Mutating a minibinder against a staphylococcal DUF1024 family protein

The target was a DUF1024 family protein from Staphylococcus: MENVRKEVVNKGKALVDVAHYGGELKGYRKVIDLICSKMDDAQDETYGILGDLLDLVSDNYNQVNILEEKANKQLNDILDKKITSSDECLATESDNA

The starting design was this minibinder: RRRRRRAEALRRIFLRAVARGIADSRFVERLLRRMKPRELREVARQARAAGNEEAVRLVRRFRRRL

This is the structural model for those sequences.
């Protein structure tokens, strides 16, 4: 009973985390594109400020990538257990996405 | 030098995005488009050193399309 309840809670957290970090990655990609676009036309001081911002955003983007991978791994581990118990391993070859 | 800083930041973003399996290939192409030929060679060099064959292939494909 306790393992099943814990697994359901862990699945909910994994789903929430995947959606959360995925959204953050999309946001960071848009900001990175914007910064780069502005740097194309920027001069000396402004270029330097945008470069500092790009470094900061780049670090945050890379950290969120690590967290998103961890959340996806947790989710896939939970789904693999469910698939194994339902004996539907053959469905893996039908992945057309 | 400030231009060097931009190239380094873009290189780090690109290499990480490809190594982690990115969801948006248009994003990584936009990064490569903002790099000069010398910077693209450096990205390819670091990708090979890190064993990131997908990144090497993406840079090579991008350069062929120019």
């Amino acid at each position: 009973m306790e393992n099943v309840r814990k697994e359901v809670v862990n699945k909910g957290k994994a789903l929430v985390d995947v959606a959360h970090y995925g959204g953050e990655l999309k946001g960071y990609r848009k900001v990175i594109d914007l910064i780069c676009s502005k740097m194309d036309d920027a001069q000396d001081e402004t270029y330097g400020i945008l470069g500092d911002l790009l470094d900061l955003v780049s670090d945050n983007y890379n950290q969120v990538n690590i967290l998103e991978e961890k959340a996806n791994k947790q989710l896939n581990d939970i789904l693999d257990k469910k698939i194994t118990s339902s004996d539907e391993c053959l469905a893996t070859e039908s992945d057309n996405a | 030098r400030r231009r060097r800083r931009r190239a380094e930041a873009l290189r780090r973003i690109f290499l990480r995005a490809v190594a982690r399996g990115i969801a948006d290939s248009r994003f990584v192409e936009r990064l490569l488009r903002r790099m000069k030929p010398r910077e693209l060679r450096e990205v390819a060099r670091q990708a090979r050193a890190a064993g990131n064959e997908e990144a090497v292939r993406l840079v090579r494909r991008f350069r062929r399309r120019l």

All structures and outcomes described here were computed, and none has been measured in the laboratory.

Round 1 changed Arg2 to Tyr and Leu10 to Phe, both in the binder's first helix. The variant ranked worse than the starting design, which remained the reference. Arg2 had hydrogen-bonded to the target's Asp44 backbone and lain against Tyr47 and Gly48, while Leu10 had met the target's Cys36 and Leu54. The variant could not be placed reliably, so crowding by the larger Phe was only one possible cause.

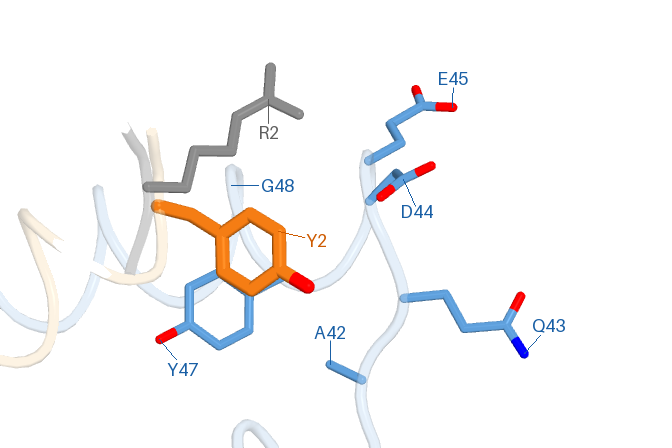
Arg2 to Tyr near the target's Asp44, Tyr47 and Gly48, overlaid on the reference pose, with the old side chain gray, the new one orange and target residues blue. Throughout, dashed lines are the polar contacts of just the one model drawn; the text goes by what most predictions agree on, which may be fewer bonds.

Round 2 changed Asp24 to Phe in a binder loop and Arg34 to Met in the second helix. Predicted binding was weaker. Asp24 had only grazed the target's Arg29, but Arg34 had rested on the target's Cys36 and formed a salt bridge with Asp40. Met could offer a similar flexible chain without the charge, which may have mattered, although no dependable pose emerged.

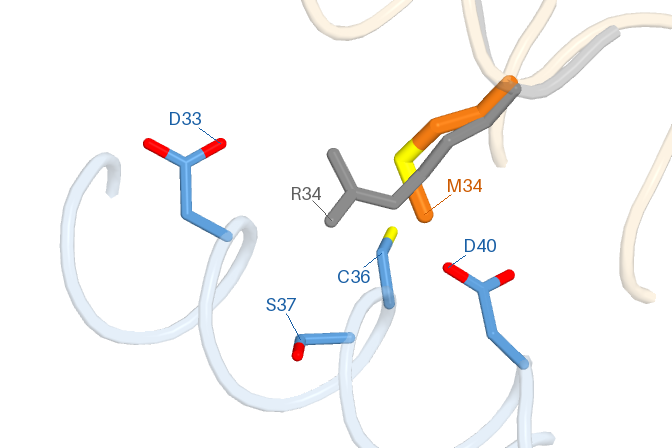
Arg34 to Met, overlaid on the reference pose beside the target's Cys36 and Asp40.

Round 3 changed the binder's Arg16 to Lys and Leu31 to Tyr, and the calculation disfavored the pair. Arg16 had lain against the target's Asn62, and Leu31, in the second helix, had just reached the target's Ile32. Lys preserved the charge, whereas Tyr added a bulky ring. With the variant's placement uncertain, neither could be singled out.

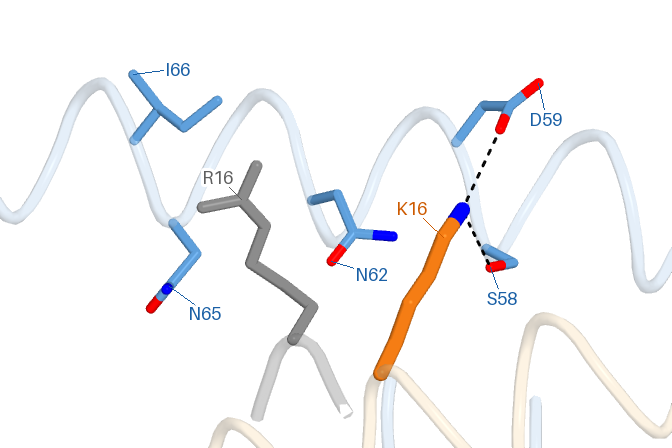
Arg16 to Lys near the target's Asn62 and Asn65.

Round 4 changed the binder's Arg5 to His and Phe27 to Val, for a predicted loss. Arg5 had formed salt bridges with the target's Asp52 and Asp55, and Phe27, in the second helix, had covered the target's Arg29, Ile32 and Asp33. No clear pose was found. A mostly neutral His would pair poorly with acids, and Val would cover less surface than the ring.

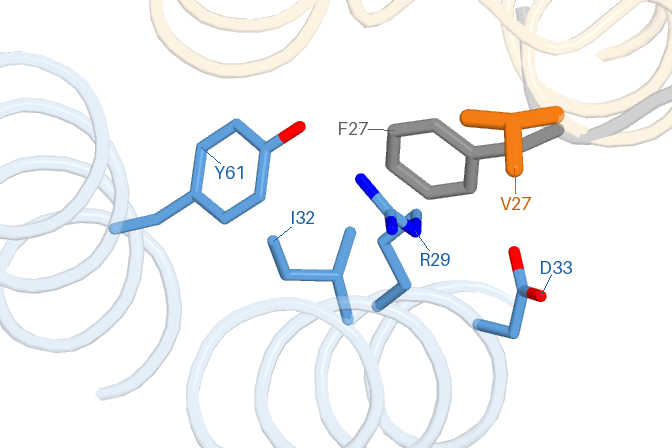
Phe27 to Val, overlaid on the reference pose against the target's Arg29, Ile32 and Asp33.

In round 5, the binder's Arg6 to His and Arg20 to Tyr made binding less likely, by the model, and left the pose unresolved. Arg6 had lain along the target's Met39 and Tyr47 while pairing with Asp40, and Arg20 had touched the target's Glu69. Both mutations took positive charge from first-helix positions facing acids, a plausible cost.

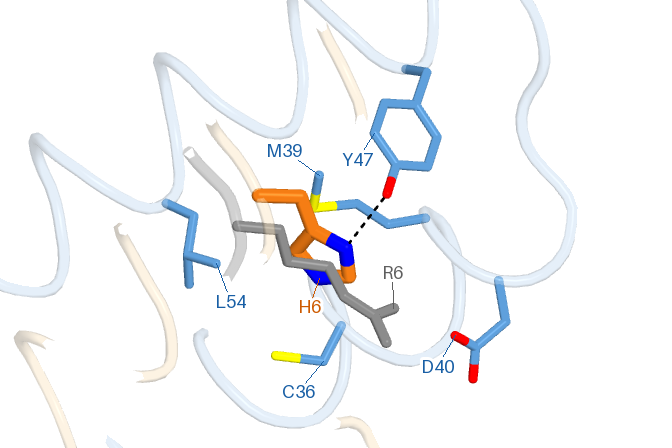
Arg6 to His among the target's Met39, Asp40 and Tyr47.

Round 6 changed the binder's Arg5 to Tyr and Arg30 to Tyr. This variant ranked worse. Arg5 had paired with the target's Asp52 and Asp55, and Arg30, from the second helix, with the target's Asp33. Tyr can donate a hydrogen bond but cannot make a salt bridge, which perhaps explained why no convincing arrangement remained.

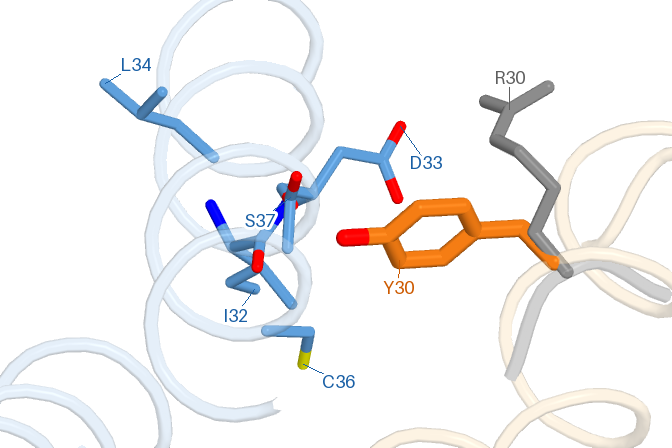
Arg30 to Tyr, overlaid on the reference pose near the target's Asp33 and Ser37.

Round 7 changed the binder's Arg3 to Leu and Arg20 to His, and predicted binding weakened. Arg3 had leaned on the target's Tyr47 and Arg20 on Glu69, at opposite ends of the first helix. Losing charge beside that glutamate may have hurt, but the variant gave no trustworthy pose. The starting design was still the reference.

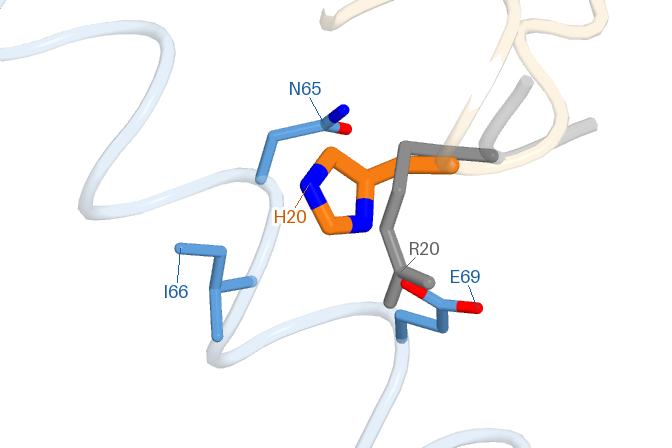
Arg20 to His near the target's Asn65 and Glu69.

Round 8 changed Ile13 to Val in the binder's first helix and Ile22 to Glu in the following loop. The predicted gain was large, and the variant became the reference. Val13 kept Ile13's contacts with the target's Ile32 and Tyr61 but gave up Ser58. Ile22 had made no lasting contact, whereas Glu22 lay against the target's Lys26 and made a backbone hydrogen bond with Arg29.

The binder also shifted. Its Arg5 left the target's Asp52 for Asp59, its Arg6 left Met39 and gained a hydrogen bond to the Gly51 backbone, and its Arg3 came away from Tyr47. A smaller side chain may have let the helix settle, and an acid would suit the basic patch facing the loop, but their contributions were not separated.

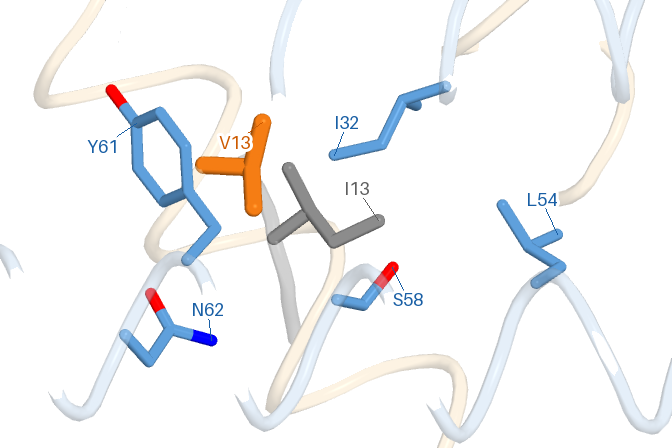
Ile13 to Val beside the target's Ile32, Ser58 and Tyr61.

Round 9 changed the binder's Arg16 to Phe and Ala17 to Leu, and the variant was far less likely to bind, by the model. In the new reference, Arg16 had lain against the target's Tyr61, hydrogen-bonded to Asn65 and paired with Glu68 and Glu69. Ala17 had brushed the target's Arg29 and Tyr61. The pose became uncertain, possibly because these bulky hydrophobic groups did not fit near Tyr61.

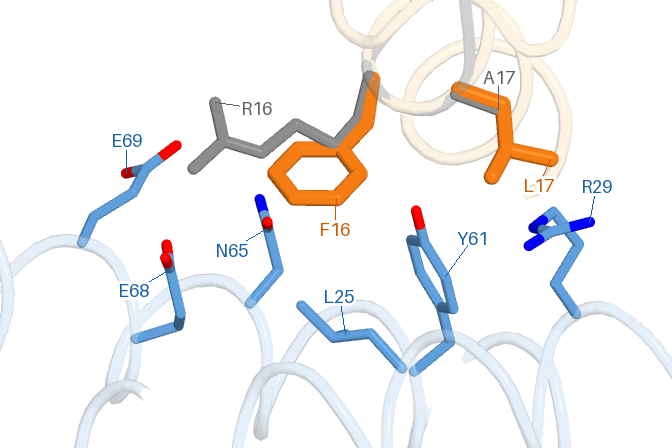
Arg16 to Phe and Ala17 to Leu, overlaid on the reference pose near the target's Arg29, Tyr61, Asn65 and Glu69.

Round 10 changed the binder's Arg5 to Leu and Glu22 to Gln, with a large predicted loss. Leu5 made no persistent contact where Arg5 had paired with the target's Asp59. Gln22 touched and hydrogen-bonded to the target's Arg29 but lost the contact with Lys26. Each mutation removed a charge that had complemented the surface opposite, so either could have contributed.

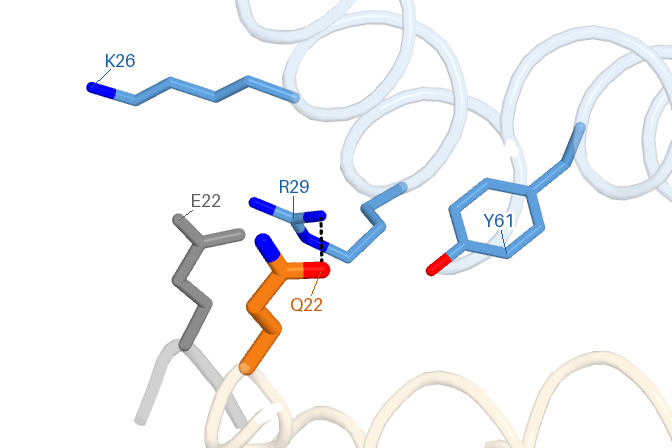
Glu22 to Gln near the target's Lys26 and Arg29.

Round 11 changed Ala19 to Arg in the binder's first helix and Val43 to Ala in its third. The calculation favored this variant, which became the reference. Neither position touched the target consistently before or after. The binder's Arg12 even loosened from the target's Asn62, and its Arg16 lost the salt bridge with Glu69. The contacts did not explain the gain.

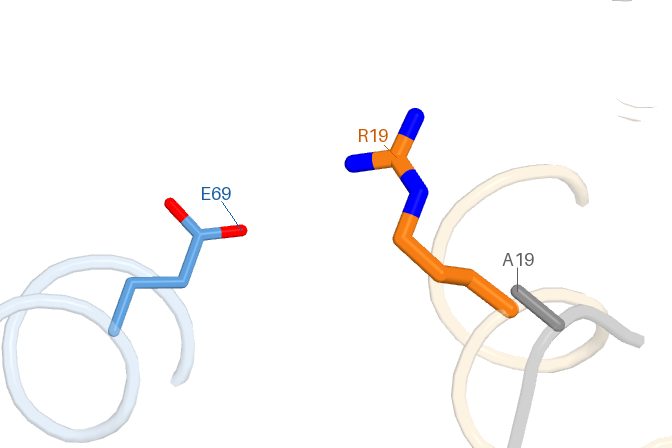
Ala19 to Arg, shown with the target's Glu69.

Round 12 changed the binder's Ala17 to Ser and Leu31 to Gly. The variant ranked far worse and had no reliable pose. Ala17 had only skimmed the target's Tyr61, and Leu31 the target's Ile32 and Cys36. Such light contacts suggested a cost within the binder itself, since Ser and especially Gly support helices less well than Ala and Leu.

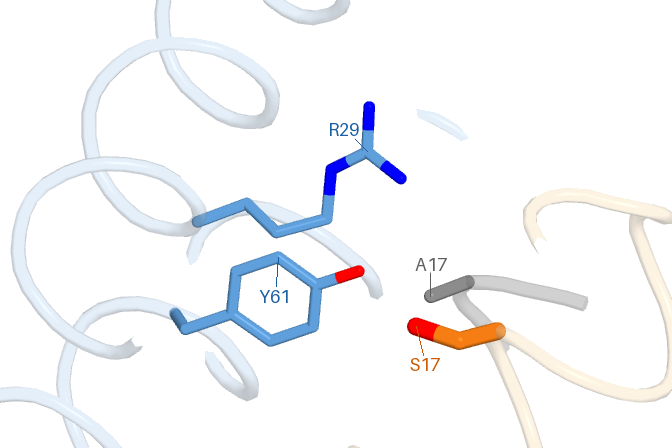
Ala17 to Ser near the target's Arg29 and Tyr61.

Round 13 changed the binder's Arg3 to Gln and Ala9 to Glu. Predicted binding was about the same, and neither mutation was kept. Position 3 stayed clear of the target. Glu9 retained Ala9's backbone hydrogen bond with the target's Asn62 and added a further bond to it, while the binder's Val13 and Ala17 gained backbone hydrogen bonds with Asn62 and Tyr61, respectively. Repulsion between Glu9 and the target's nearby Asp59 may have offset these additions.

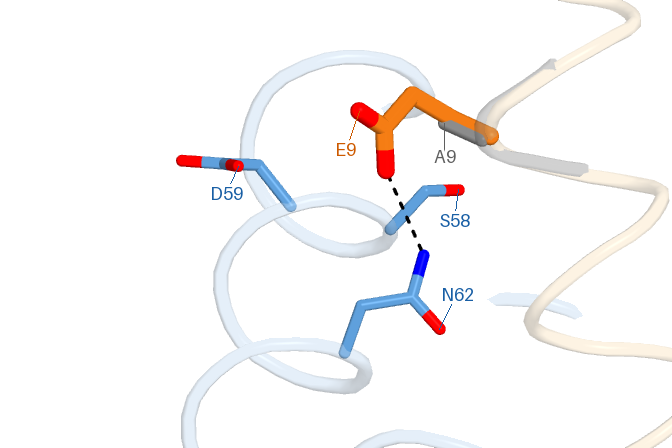
Ala9 to Glu beside the target's Asp59 and Asn62.

Round 14 changed the binder's Arg12 to Tyr and Glu22 to Gln. The ranking was essentially unchanged, so the reference stood. Arg12 had hardly reached the target's Asn62, whereas Tyr12 lay against Tyr61 and Asn65. Gln22 again held the target's Arg29 and lost Lys26. Either the new ring compensated for the missing acid, or Gln22 cost little and the loss in round 10 owed more to Leu5.

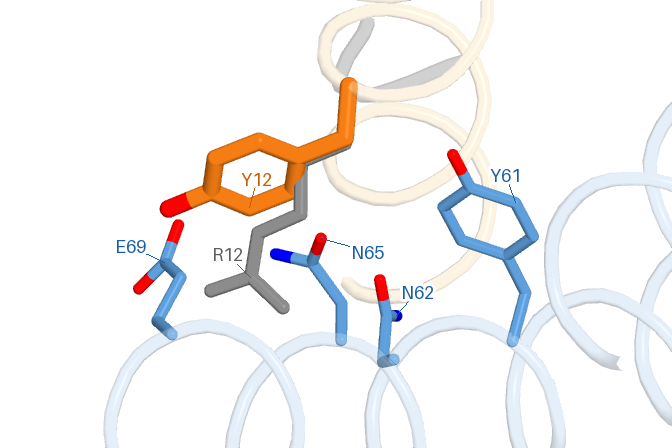
Arg12 to Tyr near the target's Tyr61, Asn62 and Asn65, with the earlier binder overlaid on the new pose.

Round 15 changed the binder's Arg3 to Met and Arg6 to His, and the pair was strongly disfavored by the calculation. Arg3 had been free of the target, but Arg6 had hydrogen-bonded to the target's Gly51 backbone and formed a salt bridge with Asp55. The variant could not be positioned with confidence. Since position 3 had tolerated Gln, the shorter, largely uncharged His6 was the likelier cause.

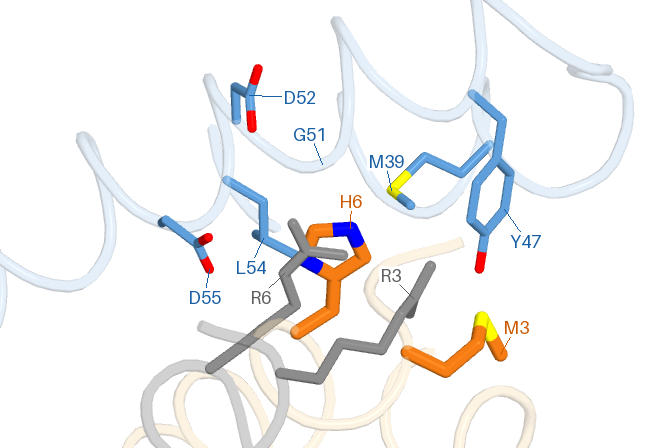
Arg6 to His and Arg3 to Met, with the target's Tyr47, Gly51 and Asp55.

Round 16 changed the binder's Arg12 to Lys and Arg16 to Ala. The variant was more likely to bind, by the model, and became the reference. Lys12 rested on the target's Asn62, which Arg12 had only grazed. Ala16 gave up Arg16's hydrogen bonds to the target's Asn62 and its contact with Asn65, and sat against Tyr61 instead.

The binder's Val13 and Ala17 gained backbone hydrogen bonds with the target's Asn62 and Tyr61, and its Arg19 now formed a salt bridge with Glu69. Less bulk at position 16 may have allowed a closer approach, consistent with the losses in the variants carrying Lys or Phe there, although Lys12 could share the credit.

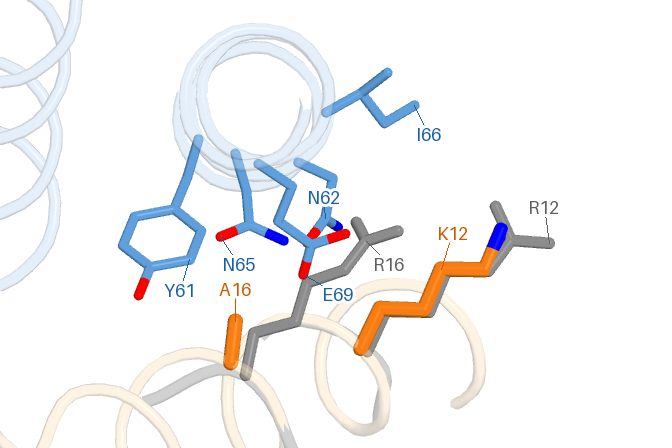
Arg16 to Ala and Arg12 to Lys, facing the target's Tyr61, Asn62 and Asn65.

Round 17 changed the binder's Arg19 to Tyr and Arg30 to Tyr. Predicted binding was much weaker, with no well-defined pose. Arg19 had paired with the target's Glu69, while Arg30 had paired with Asp33 and touched Ser37. Neutral rings could not replace those salt bridges, and the result echoed the loss with Tyr30 in round 6.

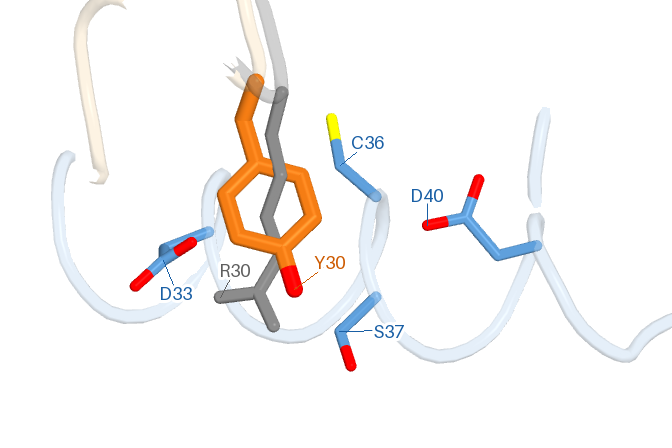
Arg30 to Tyr near the target's Asp33 and Ser37.

Round 18 changed the binder's Arg19 to Ser and Leu31 to Gln, giving a large predicted loss and an uncertain pose. Ser was too short and lacked the charge to pair with the target's Glu69. Leu31 had touched the target's Ile32 and Cys36 only lightly, yet variants with Tyr, Gly or Gln there had all ranked lower. It may have supported the binder's fold, though it was never mutated alone.

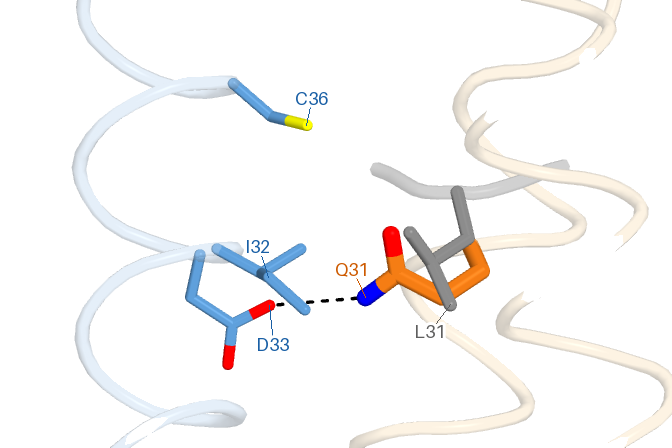
Leu31 to Gln near the target's Ile32 and Cys36.

The best design overall came from round 16 and carried Arg12 to Lys, Ile13 to Val, Arg16 to Ala, Ala19 to Arg, Ile22 to Glu and Val43 to Ala. It ranked far better than the starting design, and its interface was predicted with confidence.

Its sequence was: RRRRRRAEALRKVFLAAVRRGEADSRFVERLLRRMKPRELREAARQARAAGNEEAVRLVRRFRRRL

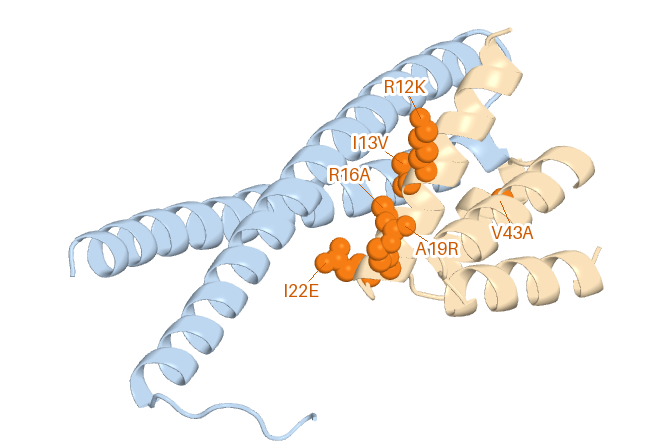
The final complex, with the target pale blue, the binder pale orange and the side chains that differ from the start as orange spheres.

Taken together, the predictions favored a compact nonpolar center. The binder's Leu10 met the target's Leu54, its Val13 met Ile32, Ser58 and Tyr61, and its Phe27 covered Arg29, Ile32 and Asp33. Small residues at binder positions 9, 13, 16 and 17 lay close to the target's Tyr61 and Asn62, with backbone hydrogen bonds from all but position 16 and with Lys12 alongside.

Around that center, the predictions favored long, positive side chains facing the target's acids. The binder's Arg2 paired with Asp52, Arg6 with Asp55, Arg19 with Glu69, Arg20 with Glu68, Arg30 with Asp33, and both Arg33 and Arg34 with Asp40. The target's basic Lys26 and Arg29 suited Glu at binder position 22, with Gln possibly tolerated.

Because mutations always came in pairs, the warnings remained inferences. The predictions argued against neutral replacements for the binder's acid-facing arginines, bulky groups at positions 16 and 17, a smaller residue at 27, and any of the tested substitutes for the lightly contacting Leu31.